# A nanobody against V-type ATP synthase subunit E

The target is bacterial V-type ATP synthase subunit E: MGYRELLQALEEEVGRQVRELQEQARREGQRLLEETRREVAVEREAVLTRERRRFEEEAGRALSRARLEQERGLLGEKRRLLAELRREAEARLPGLGEATLLARLADELVPELGDGPLEFRVDKGQEEYLRQHLSQRHPGLLLRATITGAADRCGGVKVSLAGRQLLDNTLPSRLQKAWPLLEGGIATILFGEGDGGV

Our starting nanobody, numbered sequentially along its chain, is: QVQLVESGGGVVQAGGSLRLSCAASGSTFLYLLWAWYRQAPGNVRRLVAAIASVRGRTNYEDSVRGRFTISRDNAENTVSLQMNSLKPEDTAIYYCNVRYINFLLPYLDSSWGQGTQVTVSS

Predicted complex (target, then binder):
Amino acid sequence: MGYRELLQALEEEVGRQVRELQEQARREGQRLLEETRREVAVEREAVLTRERRRFEEEAGRALSRARLEQERGLLGEKRRLLAELRREAEARLPGLGEATLLARLADELVPELGDGPLEFRVDKGQEEYLRQHLSQRHPGLLLRATITGAADRCGGVKVSLAGRQLLDNTLPSRLQKAWPLLEGGIATILFGEGDGGV
Amino acid sequence: QVQLVESGGGVVQAGGSLRLSCAASGSTFLYLLWAWYRQAPGNVRRLVAAIASVRGRTNYEDSVRGRFTISRDNAENTVSLQMNSLKPEDTAIYYCNVRYINFLLPYLDSSWGQGTQVTVSS
């Protein structure tokens, strides 16, 4: 075996080792790339899942807010209609006062009057009727009472007790006290569906 | 006490029309809400239509909506129910009801009529 043949054998062996090292590096590089791609794919899927959930929750909250706003709008409209009904009822009360009603409203106050001086206030033009009623029904009361008429037609009677306390038995006052009890029944019939109130 | 008198009931063929009327006695009460109810044999009395005395706000049972019209006349203290396109299912005794303020009582009061028969034949 000559010197030249030995050199060729050494060169072939070195070339073989170089190719083996390059192939090993290529395989390791591909494993690293595949592993990185798999890791990125897992992370990407986790991010998408998290963002989808976040978006769905936000959409759900927005829908809930819209439903509440709609319900508030409907409730407000019902309250407005009931308030209009109350205002119209109050406006019609002064026209409903009859003399017999005035007498009944005055009689209701008598047990509460005490012993002091009294000032009765009624609608203008009702003074004489009340005076006659009280003189017949409650003898002696007028000895300590004055009766005055007011231009503002309220319907009914007010009594000032020794200038310190006012008893109000007018139709507007009675309506105001009764309205919370009336409103529920009216709303149930007018709006149906068990909304109950306003 | 408020007394109610219904009128206008009777017998009519399917697709026909009737107008019910109800008048309240007395002008010293504040009438707030008028209603018509009906009761078919073997059933409970159910709301048909209601109308507020002011602004004319109405409510109708679904089965009569668009066919029946409730109206009131505050000057005459009456309520009416115009019933069009009548069906055999509308056969019932119809009752007038009013909710009103009686200023001799602390609460809303109500009164019922005696009822009027409506019969719709096919």
């Amino acid at each position: 075996m000559g010197y030249r043949e030995l050199l060729q054998a050494l060169e072939e062996e070195v070339g073989r080792q170089v190719r083996e090292l390059q192939e090993q590096a290529r395989r390791e590089g591909q494993r690293l790339l595949e592993e990185t791609r798999r890791e990125v794919a897992v992370e990407r899927e986790a991010v998408l899942t998290r963002e989808r959930r976040r978006f769905e929750e936000e959409a759900g909250r927005a829908l809930s807010r819209a439903r509440l706003e709609q319900e508030r709008g409907l409730l407000g409209e019902k309250r407005r209609l009931l308030a209009e009904l109350r205002r119209e009822a109050e406006a019609r009360l002064p026209g409903l006062g009859e003399a017999t009603l005035l007498a009944r409203l005055a009689d209701e106050l008598v047990p509460e009057l005490g012993d002091g001086p009294l000032e009765f206030r009624v609608d203008k033009g009702q003074e004489e009727y009340l005076r006659q009623h009280l003189s017949q029904r409650h003898p002696g009361l007028l000895l300590r009472a004055t009766i005055t008429g007011a231009a503002d037609r309220c319907g009914g009677v007010k009594v000032s007790l020794a200038g310190r306390q006012l008893l109000d038995n007018t139709l507007p006052s009675r309506l105001q006290k009764a309205w919370p009890l009336l409103e529920g029944g009216i709303a149930t019939i007018l709006f149906g569906e068990g909304d109950g109130g306003v | 006490q408020v007394q109610l008198v219904e009128s206008g009931g009777g017998v009519v063929q399917a697709g026909g029309s009737l107008r019910l009327s109800c008048a309240a006695s007395g002008s010293t009460f504040l009438y707030l809400l008028w209603a018509w109810y009906r009761q078919a044999p073997g059933n409970v009395r159910r709301l048909v239509a209601a109308i507020a005395s002011v602004r004319g706000r109405t409510n109708y049972e679904d089965s009569v909506r668009g066919r029946f019209t409730i109206s009131r006349d505050n000057a005459e203290n009456t309520v009416s129910l115009q019933m069009n396109s009548l069906k055999p299912e509308d056969t019932a005794i119809y009752y007038c009801n009013v909710r009103y303020i009686n200023f001799l009582l602390p609460y809303l009061d109500s009164s019922w009529g005696q009822g009027t028969q409506v019969t719709v034949s096919s």

Every structure and binding outcome here is computed rather than measured.

## Trial 1: L33P

We begin in the binder's CDR1, where L33 rests against the target's I189 and L190. With L33P, predicted affinity stands below that of the starting design, so we keep leucine. The variant cannot be placed reliably on the target. Proline probably costs both hydrophobic reach and a backbone hydrogen-bond donor.

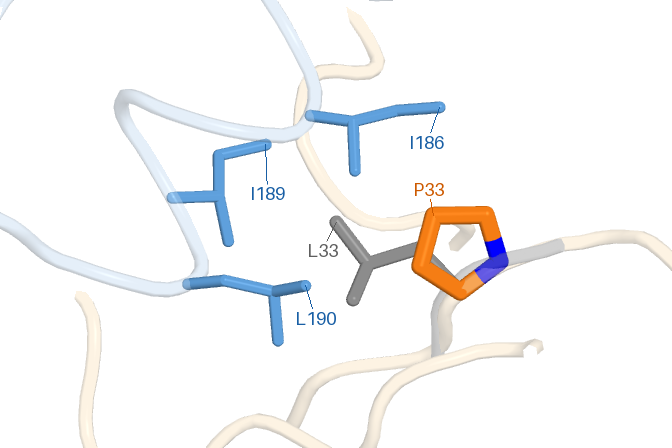
L33P, overlaid on the earlier pose near I186, I189 and L190, with the old side chain gray, the new one orange and target residues blue. Here and below, any dashes link polar atoms that lie close in one sampled model; a bond that most other predictions lack is treated as absent in the text.

## Trial 2: L30N

Nearby, binder L30 lies against target A89 and R92. The L30N variant's affinity is estimated to be lower than that of the starting design. Its placement is uncertain, but a polar amide is plausibly a poor partner for alanine and the hydrocarbon stem of arginine.

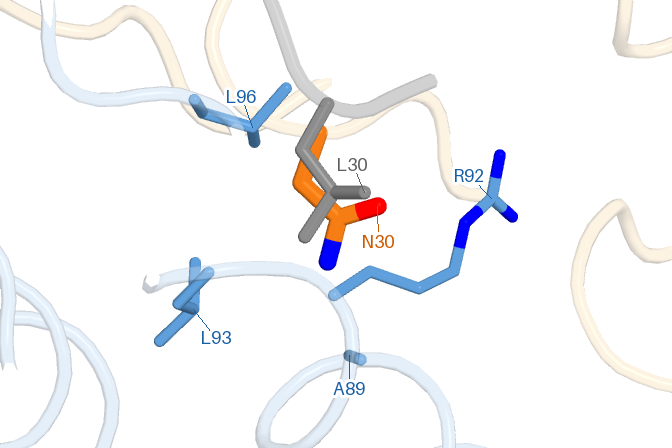
L30N, overlaid on the earlier pose beside target A89, R92, L93 and L96.

## Trial 3: L30Y/A50L/N59Y/L104Y

Now take four mutations together. Binder L30 meets target A89 and R92, A50 grazes I189, N59 touches L190 and hydrogen-bonds to the I189 backbone, and L104 meets L101 and R104. Engineered into the starting design, this set is predicted to loosen binding. No dependable pose emerges. All four side chains grow, so crowding is possible, but we cannot single one out.

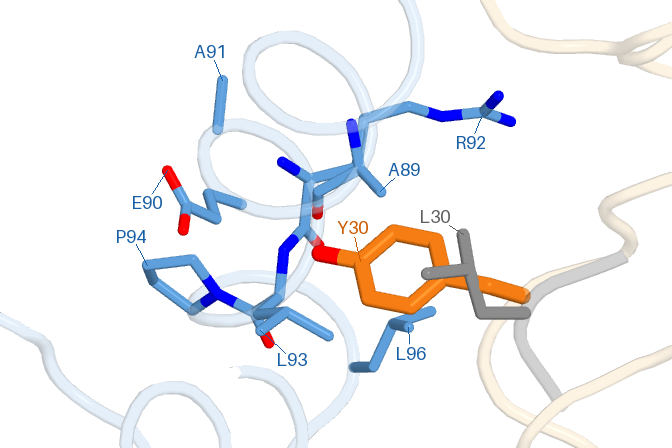
L30Y, overlaid on the earlier pose near target A89, R92, L93 and L96.

## Trial 4: L108I

In CDR3, binder L108 leans on target L182. After L108I, predicted affinity stands far above that of the starting design, and we carry the mutation forward.

The pose shifts, and I108 now lies against target G185, I186 and I189. Binder L33 and R57 reach V198, and N59 hydrogen-bonds to the G197 backbone, while A52, V54 and R55 give up some packing. The benefit may come from this whole reseating as much as from isoleucine's shape.

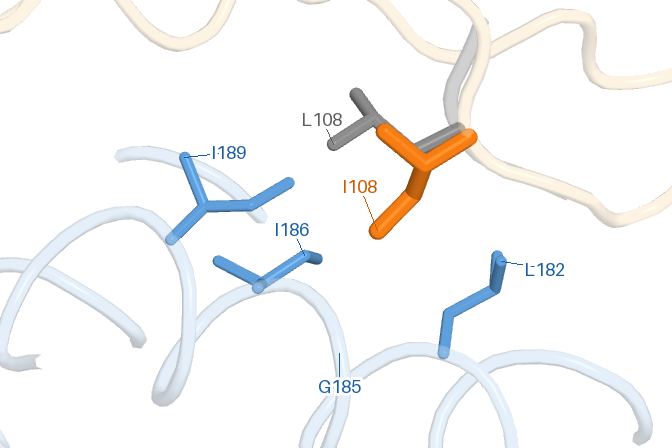
L108I beside target L182, G185, I186 and I189, with the old binder overlaid on the new pose.

## Trial 5: L30W

In this pose, binder L30 contacts target A89. The L30W variant's affinity is estimated to be close to that of the best design so far, and leucine stays. Tryptophan reaches both L85 and A89, but binder F103 loses target L171. There seems to be room for a large ring, with the gain offset elsewhere.

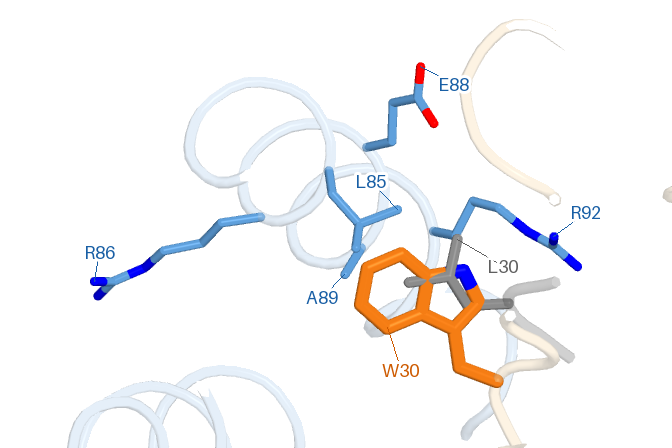
L30W beside target L85, E88, A89 and R92.

## Trial 6: R99V

Binder R99, in CDR3, lies along target I189. Introduced into the best design so far, R99V loosens predicted binding. Valine only brushes I189, and binder N59 loses its hydrogen bond to target G197. Although valine is hydrophobic, it is probably too short to replace arginine's long stem.

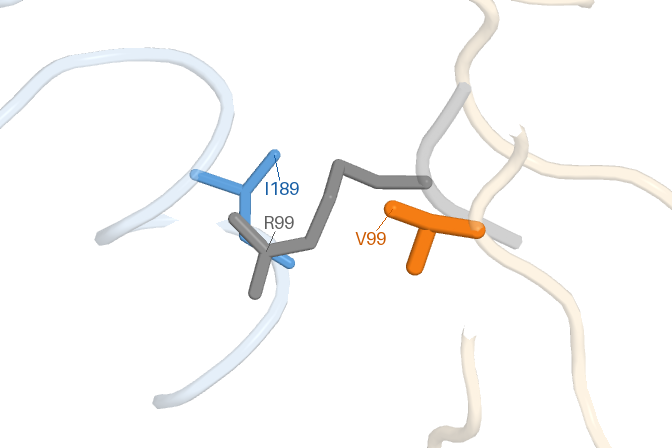
R99V beside target I189.

## Trial 7: R55Y/F103N/Y107F/I108S

Binder R55 forms salt bridges with target E77 and E84, touches L81 and sits near the like-charged R80. F103 contacts L93 and L171, Y107 skims L182, and I108 covers G185, I186 and I189. With all four mutated, predicted affinity falls far below that of the best design so far. We get no trustworthy pose. Removing a charge and making two hydrophobic contacts polar could each contribute.

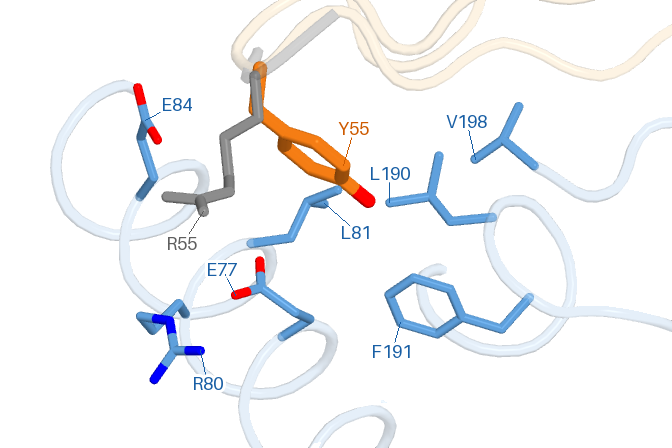
R55Y, overlaid on the earlier pose near target E77, R80, L81 and E84.

## Trial 8: L33P

We return to L33P, with binder L33 now touching target I189, G196 and V198. The variant's affinity is estimated to be far lower than that of the best design so far. Again the complex is uncertain. Seeing this in two backgrounds suggests that the position needs leucine's bulk, an ordinary backbone, or both.

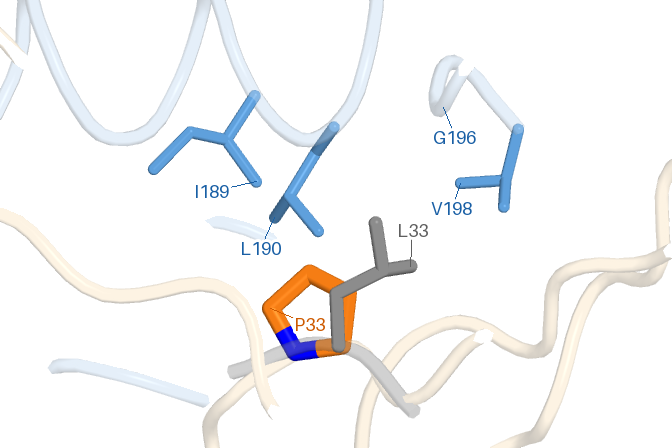
L33P, overlaid on the earlier pose beside target I189, L190, G196 and V198.

## Trial 9: R57I

In CDR2, binder R57 rests on target V198 and hydrogen-bonds to its backbone. Built into the best design so far, R57I is expected to weaken binding. Isoleucine still touches V198, but its side chain cannot donate a hydrogen bond, which likely explains the loss.

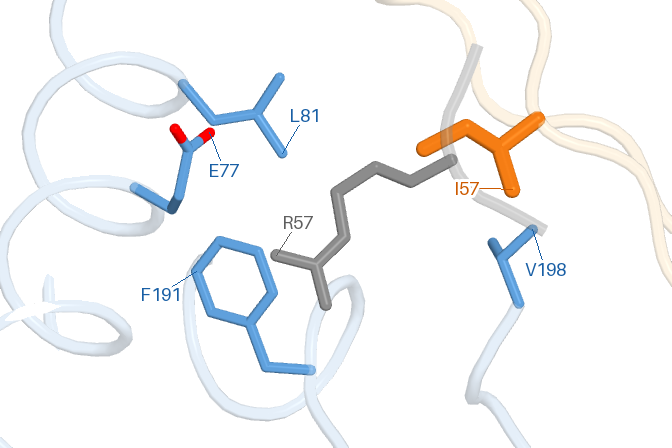
R57I near target E77, L81, F191 and V198.

## Trial 10: F103L

Binder F103 sits against target L93 and L171. After F103L, predicted affinity stands far above that of the best design so far, so we keep it alongside L108I.

Leucine contacts target A89, R92, L93 and L96, and binder I108 adds L182. In exchange, binder N59 loses its bond to G197 and L104 leaves L101. A smaller, branched side chain seems to nestle into this leucine-rich surface better than a flat ring.

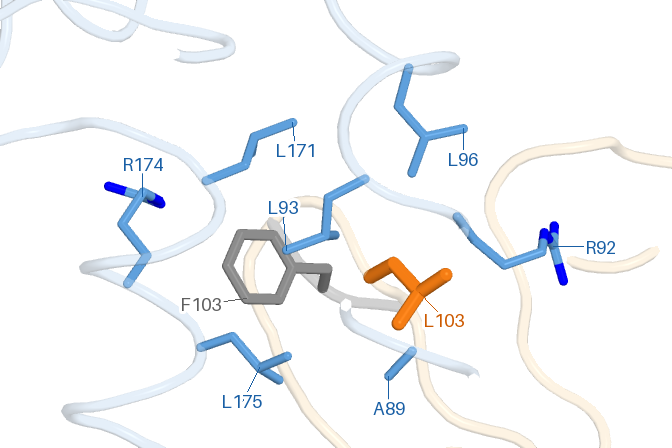
F103L among target A89, R92, L93, L96 and L171.

## Trial 11: Y107S

Binder Y107 makes only glancing contact with target L182. The Y107S variant's affinity is estimated to be lower than that of the best design so far. Serine keeps that faint contact, but binder L103 slips off target A89 and R92 while L104 regains L101. The effect may therefore be indirect, through the shape of CDR3.

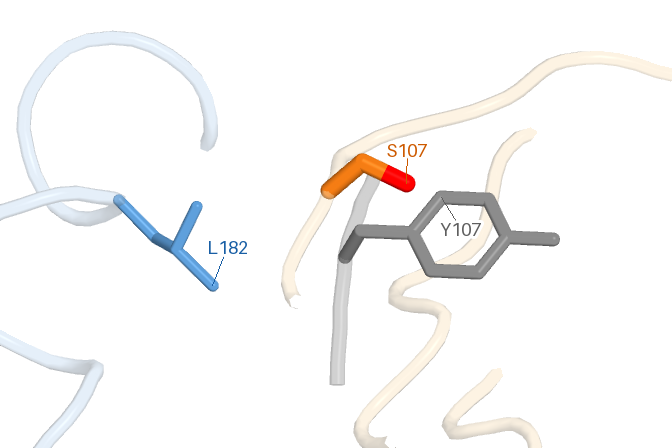
Y107S beside target L182.

## Trial 12: R99K

Back to binder R99 and its contact with target I189. Engineered into the best design so far, R99K is predicted to preserve binding, and arginine stays. Lysine lies along I189 too. Taken with valine, this suggests that reach matters more than arginine's particular head group, though we have not separated length from charge.

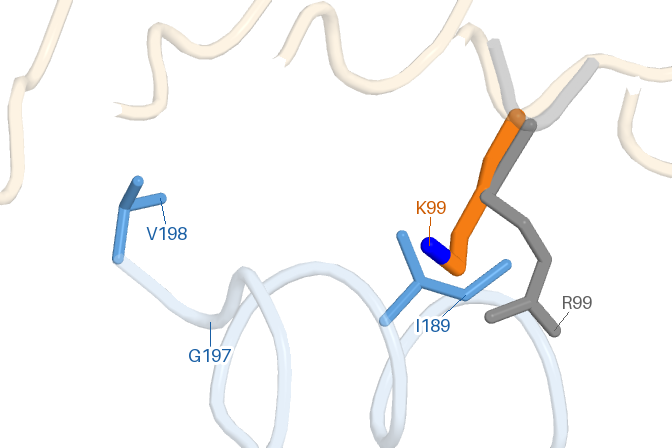
R99K near target I189, G197 and V198.

## Trial 13: T28Y/R99D/L103M/L105D

Binder T28 brushes target R92 and L96, and L105 brushes R104 and R174. R99 contacts I189, while L103 meets A89, R92, L93 and L96. After these mutations, predicted affinity stands far below that of the best design so far. The variant has no reliable placement. A short, acidic aspartate beside I189 is one suspect, but nothing isolates it.

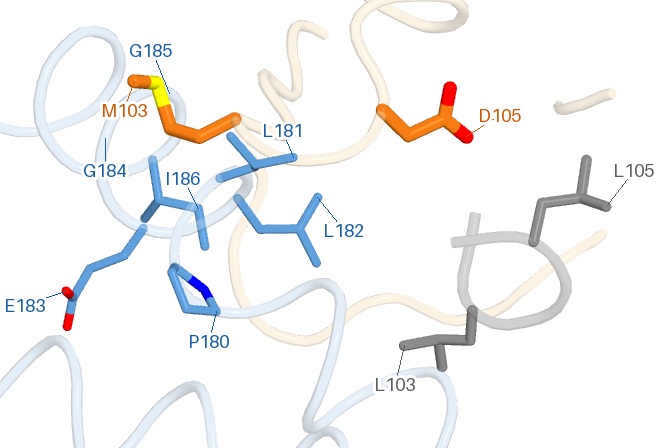
L103M and L105D, overlaid on the earlier pose, with target P180 through I186 drawn.

## Trial 14: T28D/L103F/P106G/I108L

Here binder T28 and L103 start from those same contacts. P106 rests on target R174, L175, A178 and L182, and I108 on L182, G185 and I186. This variant's affinity is estimated to be far lower than that of the best design so far.

D28 lands near target E98, pairing two negative charges, and G106 merely grazes R174. F103 meets L93, L96 and L171, while L108 keeps only L182. Binder F29 loses a backbone hydrogen bond to R92, and I101 leaves I186. Repulsion, thinner packing and a floppier loop may all contribute.

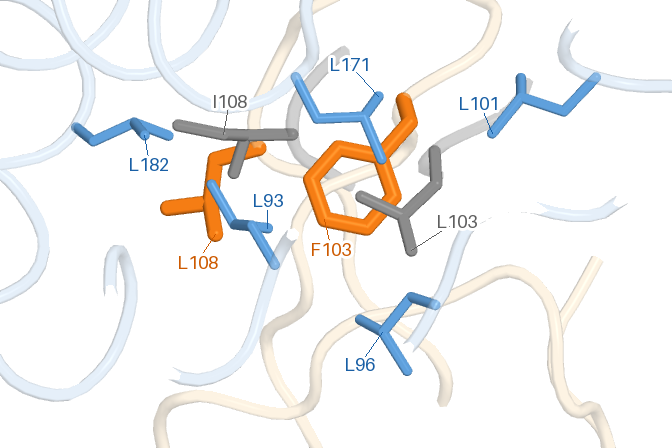
L103F and I108L near target L93, L96, L171 and L182, with the old binder overlaid on the new pose.

## Trial 15: L32S/R99Y/I101H/L103E

Binder L32 covers target L85, I186 and I189. R99 touches I189, I101 touches I186, and L103 occupies the patch around L93. Placed in the best design so far, these mutations are predicted to loosen binding greatly. No convincing pose results. Three hydrophobic residues become polar or charged at once, which probably suits this oily surface poorly.

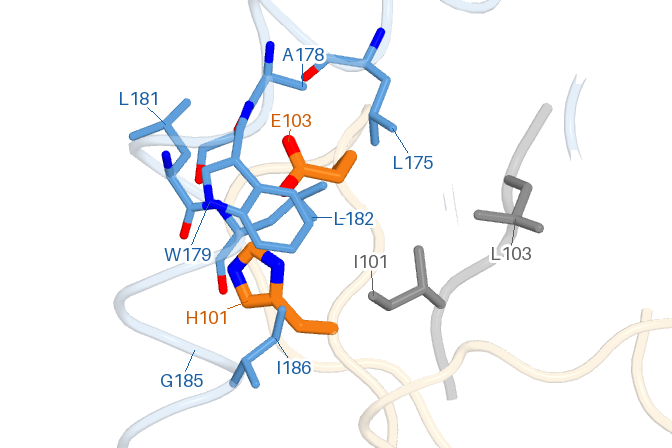
L103E and I101H, overlaid on the earlier pose, with target L175, A178, L182 and I186 among the residues drawn.

## Trial 16: T28G

Binder T28 lightly touches target R92 and L96. With T28G, predicted affinity stands below that of the best design so far.

Glycine just reaches target L101, and its neighbours rearrange. Binder S27 gains a hydrogen bond to E98, L30 reaches L175 and I101 reaches L182. However, F29 loses its bond to R92, L30 leaves E88 and L103 leaves A89. In this background, the trade appears unfavorable.

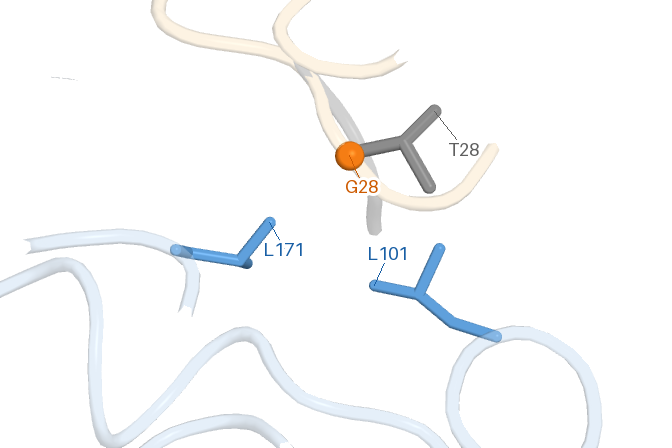
T28G near target L101 and L171, with the old binder overlaid on the new pose.

## Trial 17: T28G/L30W/Y107S/I108L

Binder T28 skims target R92 and L96, L30 meets E88 and A89, Y107 grazes L182, and I108 covers L182, G185 and I186. The combined variant's affinity is estimated to be higher than that of the best design so far, and we carry all four mutations forward.

W30 spreads across target E88, A89, R92, L93 and L96. Binder L103 gives up A89 and R92 and gains L171, while L108 adds I189. G28 and S107 make only light contacts. Binder S27 hydrogen-bonds to E98 and R55 gains packing against E84, though F29 loses its bond to R92.

Notice that T28G and Y107S each lowered predicted affinity alone, and L30W was neutral earlier. Perhaps the rearranged loops let tryptophan fill the space L103 vacates, but no single mutation can take the credit.

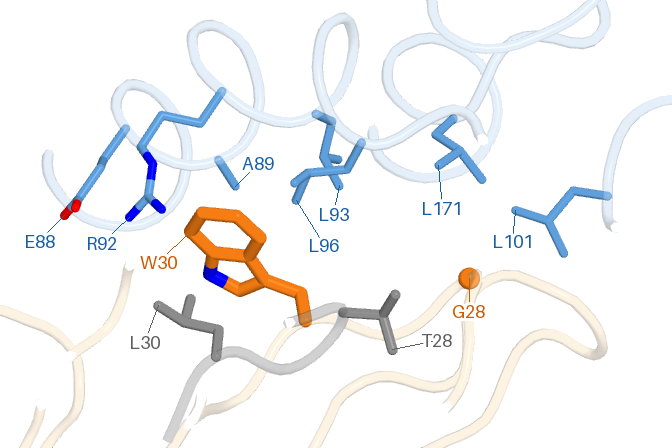
L30W and T28G beside target E88, A89, R92, L93, L96 and L101.

## Trial 18: L32V/L33F/P106M/L108I

Binder L32 contacts target L85, I186 and I189, L33 meets I189, P106 meets A178, and L108 spans L182, G185, I186 and I189. Engineered into the best design so far, this set loosens predicted binding.

F33 adds target G196 and V198, and M106 adds R174 and L175. But V32 makes only faint contacts, and I108 leaves I186 and I189. Binder W30 trades E88 and R92 for L85 and L175, and S27 loses its bond to E98. Thinner coverage of I186 and I189 may outweigh the additions.

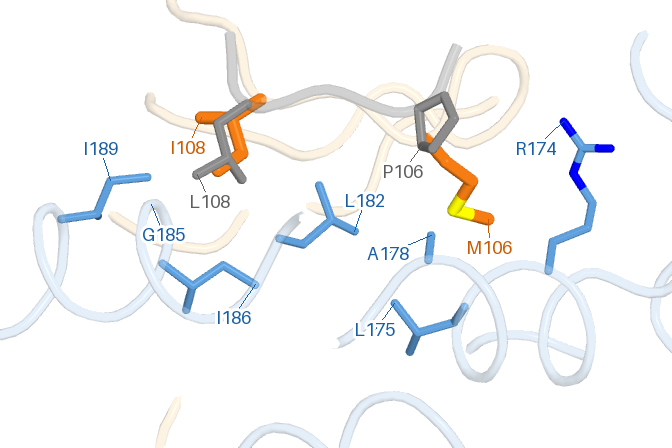
L108I and P106M near target R174, L175, A178, L182, I186 and I189.

## What this target wants from a binder

The best design overall comes from trial 17. It carries T28G/L30W/F103L/Y107S, with position 108 back at leucine, and is predicted to bind far better than the start, through a confidently modelled interface.

Its sequence is: QVQLVESGGGVVQAGGSLRLSCAASGSGFWYLLWAWYRQAPGNVRRLVAAIASVRGRTNYEDSVRGRFTISRDNAENTVSLQMNSLKPEDTAIYYCNVRYINLLLPSLDSSWGQGTQVTVSS

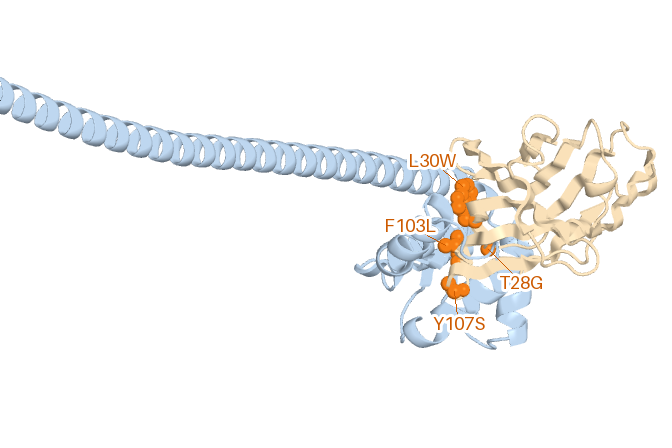
The final complex, with the target pale blue, the binder pale orange and side chains that differ from the start as orange spheres.

The predictions favor hydrophobic coverage of two helical patches. Around target A89, L93, L96 and L171, they favor leucine at binder position 103, with tryptophan at 30 when accompanied by the other trial 17 mutations. Across target L182 to I189, they favor aliphatic side chains at binder 32, 33, 101 and 108, and a long arginine or lysine at 99. Whether 108 does better as leucine or isoleucine seems to depend on the surrounding design.

The best model also keeps binder V54 against target L81 and L85, P106 against A178, and L104 against L101 and R104. Polar contacts complete the fit: binder R55 pairs with E84, S27 hydrogen-bonds to E98, and L103 and L104 form backbone hydrogen bonds with R174.

The predictions disfavor proline at binder 33, asparagine at 30, valine at 99 and isoleucine at 57. Less certainly, since these came only in combinations, they disfavor an acid near target E98 and polar replacements within the hydrophobic patches. They favor G28 and S107 only as part of their combination, so judge each mutation together with its neighbours.